Interviewer: The target is the large ribosomal subunit protein uL24c from Cyanidium caldarium: MINVRVINKKRRIQKYKVSVKSGDTIKVISGKYKNIVAKVLRVLKYSNEIIVKGVNIKIKHIKPVRDNEMGSLKSLEFPINISKVVLLESRKKE

The starting design is a 65-residue minibinder: PEYDYEFDIKNIEYAREMLYEAIEAIERYEEMIEISPEDAEEAQEKLDLYESFYDDAKAWLEENQ

Predicted structure:
């Protein structure tokens, strides 16, 4: 695995080694969502987190632009640390 | 020379991968700050990190196209 480093501002940027990738099936092994099995939507390699479908969902009320409109709801999966999951199935194929 | 083209393509793909991840992360952490003020301090740190990655990757792509 190749570490990508960008040092234009004398900053050290280090990509974590991540054993899961988007589309993999994982099981949450700790926290509120323990024992939930789900697919990885996105891997955030530089923060060592992943976004998992249906896990850690937060709800935002979107305010209406017009006075007479009702607001709407937006749901979004928030990142969780990769240390809280284990890989069950990789989507690797030939 | 073909070596130069292969090297440039490889570096461009790495820079684009970094850029794409930064765009996604920025969106998620911005929403986290808006939705969960209690978590905003931690989310802001990660947002700042990914904004730096975005700027660096974009600058690299503009310089090395």

Where do they meet?

Designer: Every structure here is predicted, and every outcome comes from comparing computed interfaces, with nothing measured. Two binder helices cover a patch where target L44, Y46, I51, L76, F78 and P79 lie among charged residues. On helix 1, M18, A25, Y29 and M32 supply nonpolar contact, while glutamates pair with target R42, K45 and K60. On helix 2, Y50 hydrogen-bonds to the target's Y46–S47 loop.

Interviewer: What happens with D24 in place of E24 on helix 1 and M53 in place of F53 on helix 2, that is, E24D and F53M?

Designer: The calculation favors the pair, which becomes the parent sequence. D24 keeps the salt bridge to target R42, and M53 stays against target Y46 but gives up phenylalanine's contact with I13. The pose shifts, bringing Y3, D4 and Y5 of the binder's N-terminal loop onto target R11. That added interface may be the benefit, though neither mutation can be credited alone.

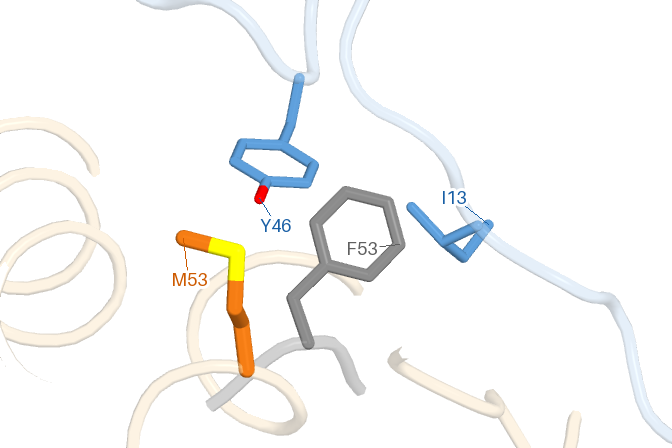
F53M beside target I13 and Y46, with the old side chain gray, the new one orange and target residues blue. Each close-up shows one of several predicted models, with close polar atoms joined by dashes; the description keeps to bonds found in a majority of the models.

Interviewer: And D24E with R28I, both on helix 1?

Designer: The calculation has no real preference, so the parent sequence stays. Either acid at 24 pairs with target R42. Isoleucine at 28 keeps target I51 and P79 and trades L76 for L44, suggesting that arginine serves here largely through its hydrocarbon stem. In a shifted pose, the binder loses loop contacts with target R11 and gains others with target M1 and R5.

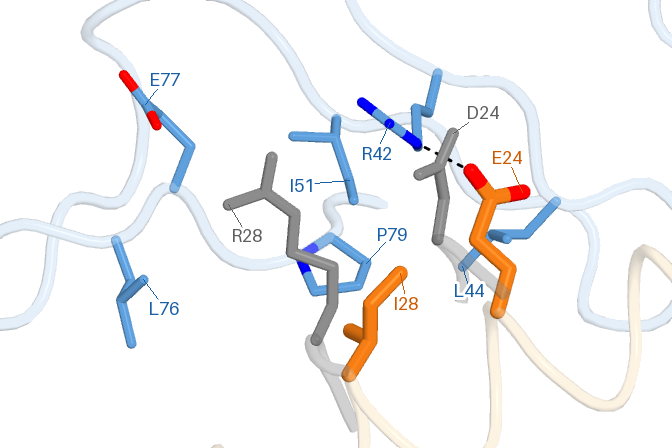
R28I and D24E among target R42, L44, I51, L76, E77 and P79.

Interviewer: What about Y3E in the loop and Y14E on helix 1?

Designer: That variant comes out about level and is not kept. Y3 lies against target V6 and R11, whereas E3 leaves V6 and forms a salt bridge with R11, perhaps offsetting the lost ring. Position 14 only grazes target K15 with either side chain.

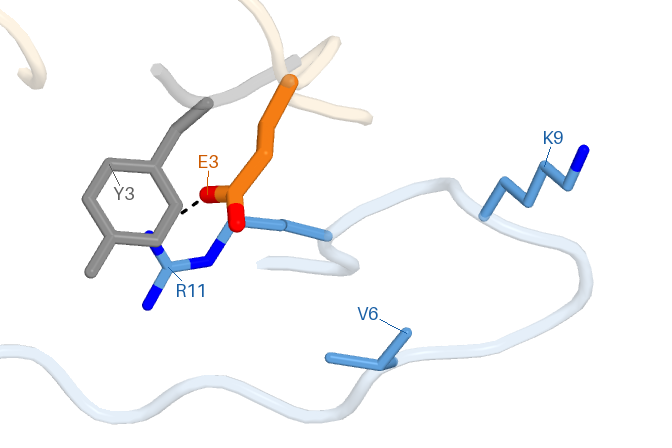
Y3E with target V6, K9 and R11.

Interviewer: How does F7M in the loop fare with Y50I on helix 2?

Designer: It is strongly disfavored by the calculation and dropped. In the parent sequence, F7 rests on target I13, and Y50 both touches and hydrogen-bonds to target Y46 and S47. The variant cannot be placed reliably, so its contacts are unknown. Isoleucine lacks tyrosine's ring and hydroxyl, a plausible cost, but F7M may contribute too.

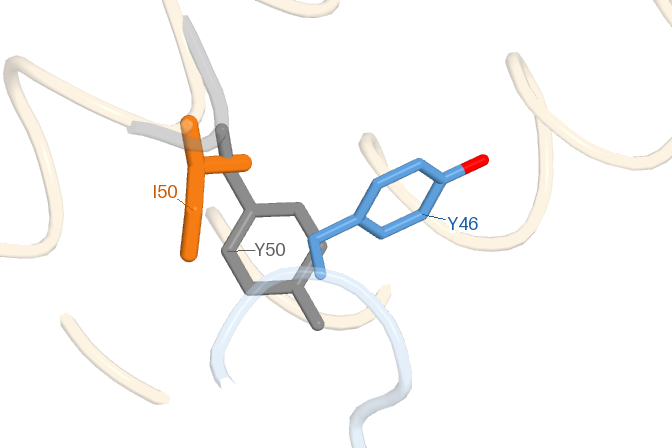
Y50I near target Y46, with the old binder laid onto the new pose.

Interviewer: Suppose the loop takes Y5E and helix 1 takes A25V?

Designer: The calculation disfavors that, and neither is kept. Y5 lies across target R11 and I13, while E5 finds no lasting partner. V25 touches target L44 just as alanine does. The pose shifts and the loop loses backbone hydrogen bonds to target R11, which could reflect the missing ring, the extra bulk at 25, or both.

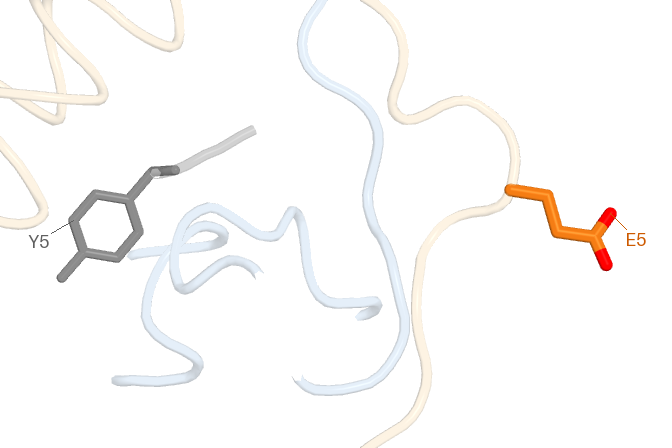
Y5E, with the old binder superimposed on the new pose.

Interviewer: What does the loop mutation D4P do alone?

Designer: It is disfavored, leaving the parent sequence unchanged. The backbone of D4 hydrogen-bonds to the backbone of target K9 and R11. P4 holds no steady contact, and its neighbors Y3 and Y5 come off target R11. Proline has no amide hydrogen to donate and restricts the backbone, which may hinder pairing in this sequence.

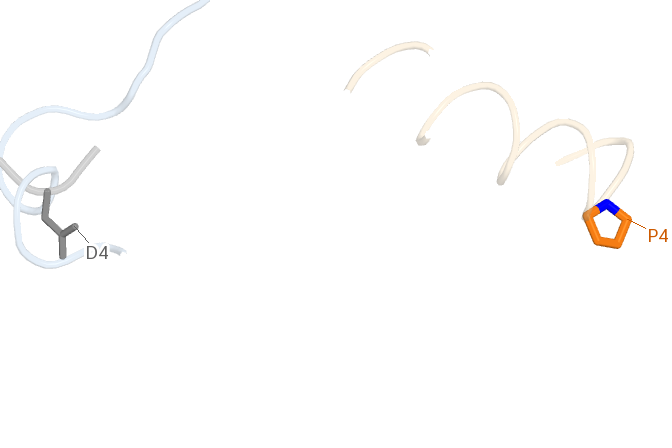
D4P, with the old binder overlaid on the new pose.

Interviewer: And D4P together with E45R on helix 2?

Designer: This combination is favored by the calculation, and both mutations carry forward. P4 now makes a backbone hydrogen bond to target R11, as does Y3. E45 had a salt bridge to that arginine, while R45 merely brushes target I2. Since D4P alone is disfavored, E45R makes the difference when proline is present. Releasing target R11 from the helix may let the loop settle differently, but that is an inference.

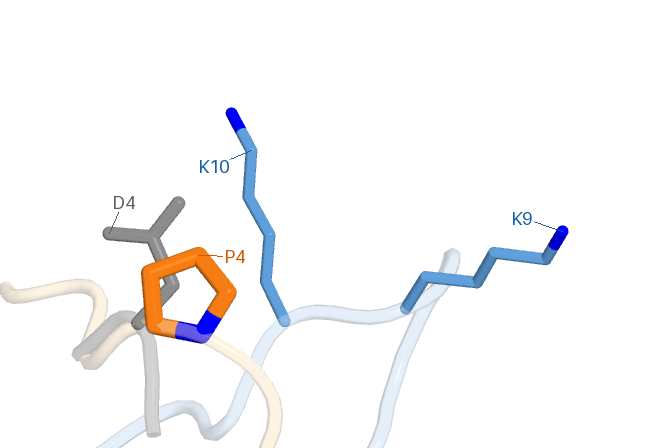
D4P beside target K9 and K10.

Interviewer: What comes of E6D and F7I, neighbors in the loop?

Designer: The calculation disfavors them, so they are set aside. E6 pairs its backbone with target R11 and I13 and lies against target K10 and R12, while F7 covers I13. Neither replacement keeps a stable contact, and the pose moves. Preserving charge and hydrophobicity is apparently not enough, so length or shape probably matters at one or both positions.

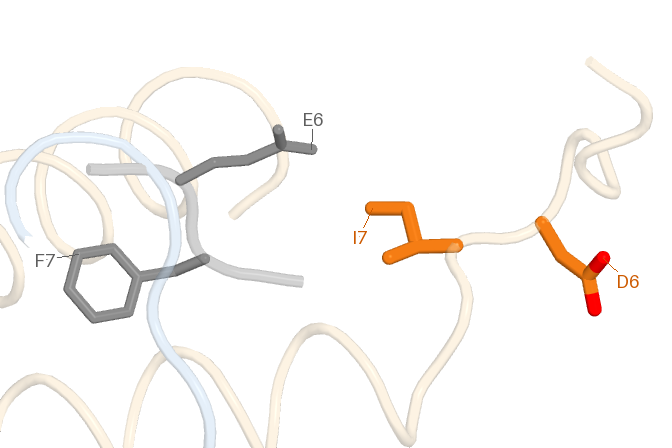
E6D and F7I, with the old binder laid onto the new pose.

Interviewer: How about Y14E by itself?

Designer: The result is essentially unchanged, and the parent sequence stands. Tyrosine hardly reaches target K15, whereas glutamate forms a salt bridge with it. However, binder E17 loses its own bridge to that lysine, so one ion pair seems simply to replace another.

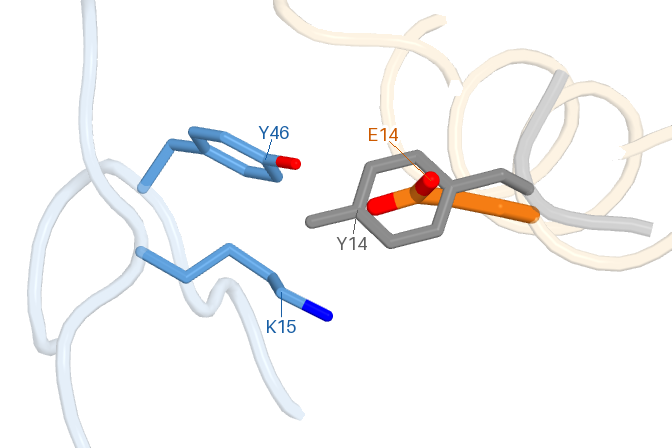
Y14E with target K15 and Y46.

Interviewer: What about L49M on helix 2?

Designer: The calculation favors it, and it joins the parent sequence. Leucine touches target I2 and I13, and methionine keeps both while also reaching Y46. Its longer, unbranched chain seems well suited to spanning these three hydrophobic side chains. Elsewhere, binder Y5 gains a hydrogen bond to target R11.

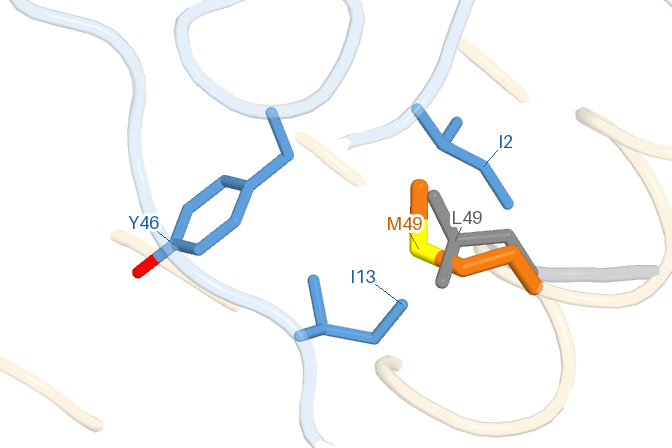
L49M among target I2, I13 and Y46.

Interviewer: And E2Y, near the binder's N terminus?

Designer: That mutation is disfavored, so E2 stays. Glutamate forms a salt bridge with target R11, while tyrosine settles on nothing, and binder P4 loses its backbone bond to the same arginine. The charge pair probably helps hold the end of the loop against this basic strand.

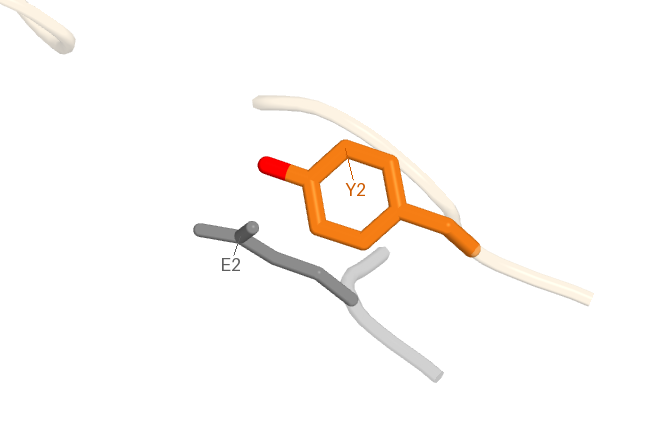
E2Y, with the old binder superimposed on the new pose.

Interviewer: What does D24E do on its own?

Designer: It is favored by the calculation and kept, returning position 24 to its starting residue. Both acids lie against target R42, but glutamate lacks aspartate's salt bridge here, and binder Y20 loses a hydrogen bond to R42 as well. The contacts do not explain this gain.

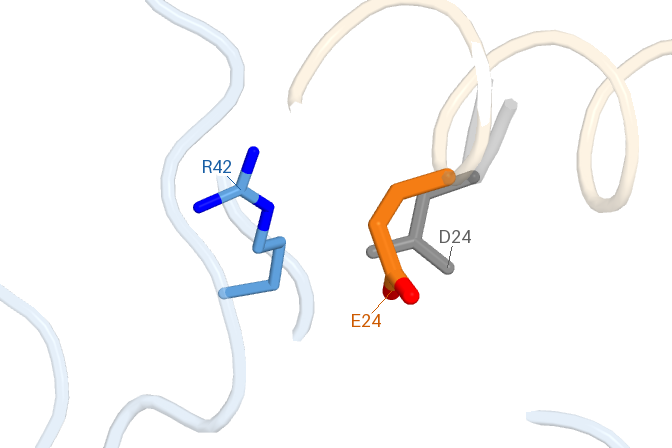
D24E beside target R42.

Interviewer: How do two glutamates in the loop, Y3E and P4E, fare?

Designer: The calculation disfavors them heavily, and they are dropped. Y3 rests on target V6, K9 and K10, whereas E3 only skims K9. E4 forms a salt bridge with target R5 in place of proline's backbone bond to R11, and binder Y5 leaves target R11 and I13. With so many basic residues nearby, added acids may draw the loop into a different alignment.

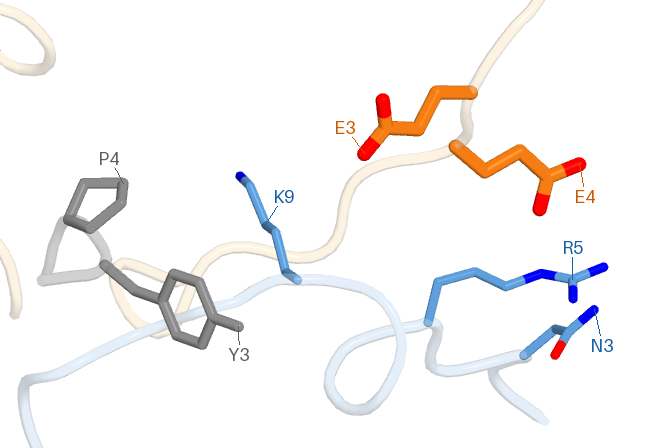
Y3E and P4E near target N3, R5 and K9, with the old binder overlaid on the new pose.

Interviewer: What if P4E comes with M49F on helix 2?

Designer: That variant is also strongly disfavored and not kept. F49 touches the same target residues as methionine: I2, I13 and Y46. E4 loses the backbone bond to target R11, and binder Y3 leaves target V6, K9 and K10. Sharing P4E with the previous variant makes that mutation the suspect, although it is never isolated.

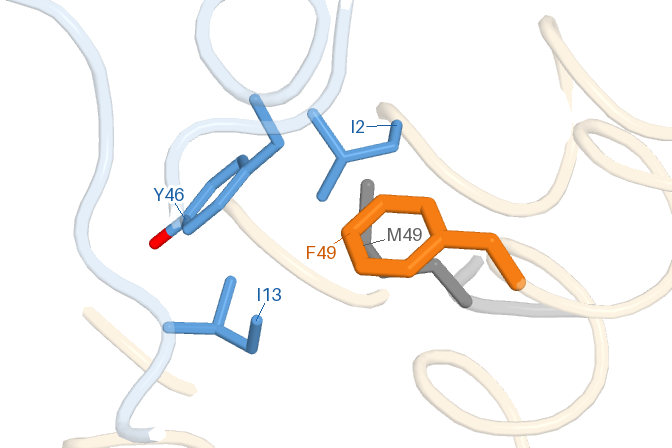
M49F among target I2, I13 and Y46.

Interviewer: And F7V in the loop with M18D on helix 1?

Designer: The calculation disfavors the pair by a wide margin, so the parent sequence holds. Valine loses phenylalanine's contact with target I13. D18 still touches target Y46, as methionine does, and adds a hydrogen bond, but binder Y3 is displaced again. A short, branched residue at 7 may fail to anchor the loop, and a charge at 18 may be costly to remove from water.

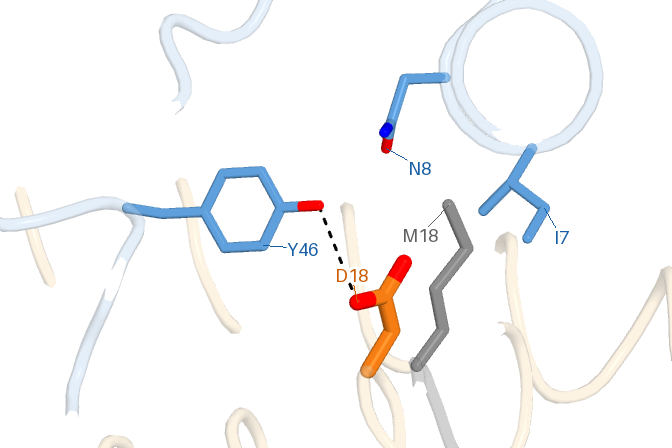
M18D with target I7, N8 and Y46.

Interviewer: What does P4Y do in the loop?

Designer: It is strongly disfavored by the calculation, and proline stays. Tyrosine lies against target R12 and Q14 instead of making the backbone bond to R11. Binder E2 and Y3 also move to target Q14, with Y3 leaving its usual partners. The loop appears to slide along the strand, and its new contacts seem not to compensate.

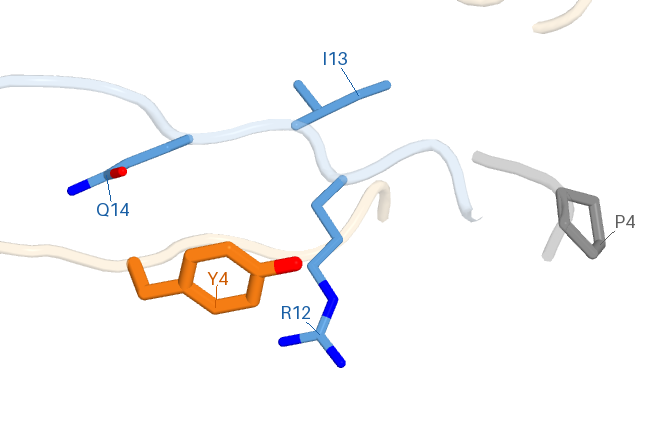
P4Y near target R12, I13 and Q14, with the old binder laid onto the new pose.

Interviewer: Which design is best overall?

Designer: The one carrying D4P, E45R, L49M and F53M: PEYPYEFDIKNIEYAREMLYEAIEAIERYEEMIEISPEDAEEAQRKLDMYESMYDDAKAWLEENQ

The calculation strongly favors it over the start, and its interface is predicted with confidence.

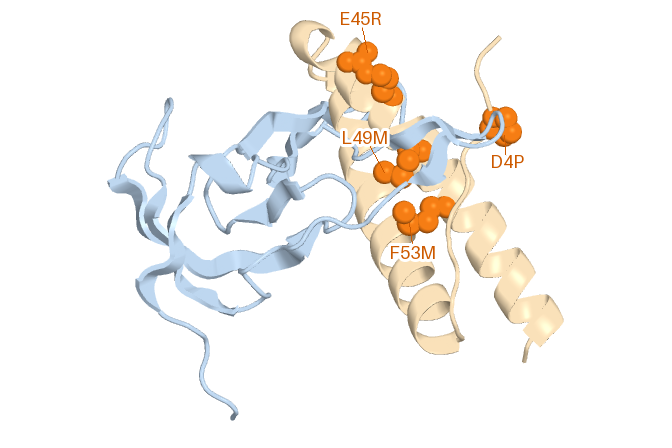
The whole final complex, with the target pale blue, the binder pale orange and side chains that differ from the start as orange spheres.

Interviewer: So what does this target want from a binder?

Designer: The predictions favor a loop whose backbone pairs with target R11 and I13, supported by an acid at 2, glutamate at 6 and aromatic rings at 3, 5 and 7, though the evidence for most of those comes from paired mutations. Proline at 4 is favored only alongside R45.

On the helices, they favor methionine at 49, spanning target I2, I13 and Y46, and glutamate over aspartate at 24 in the final background. Binder M18, Y50 and M53 surround target Y46, with Y50 also hydrogen-bonding to target S47. Binder E21, Y29, E31 and M32 contribute hydrogen bonds, a salt bridge and nonpolar contact, but no variant tests them. Position 14 tolerates either tyrosine or glutamate.

The predictions argue against tyrosine at 2 or 4, and against combinations that put glutamate at 4 or remove the rings at 5, 7 or 50. Here, a new salt bridge or hydrogen bond tends not to pay when the loop slips out of alignment with the target strand.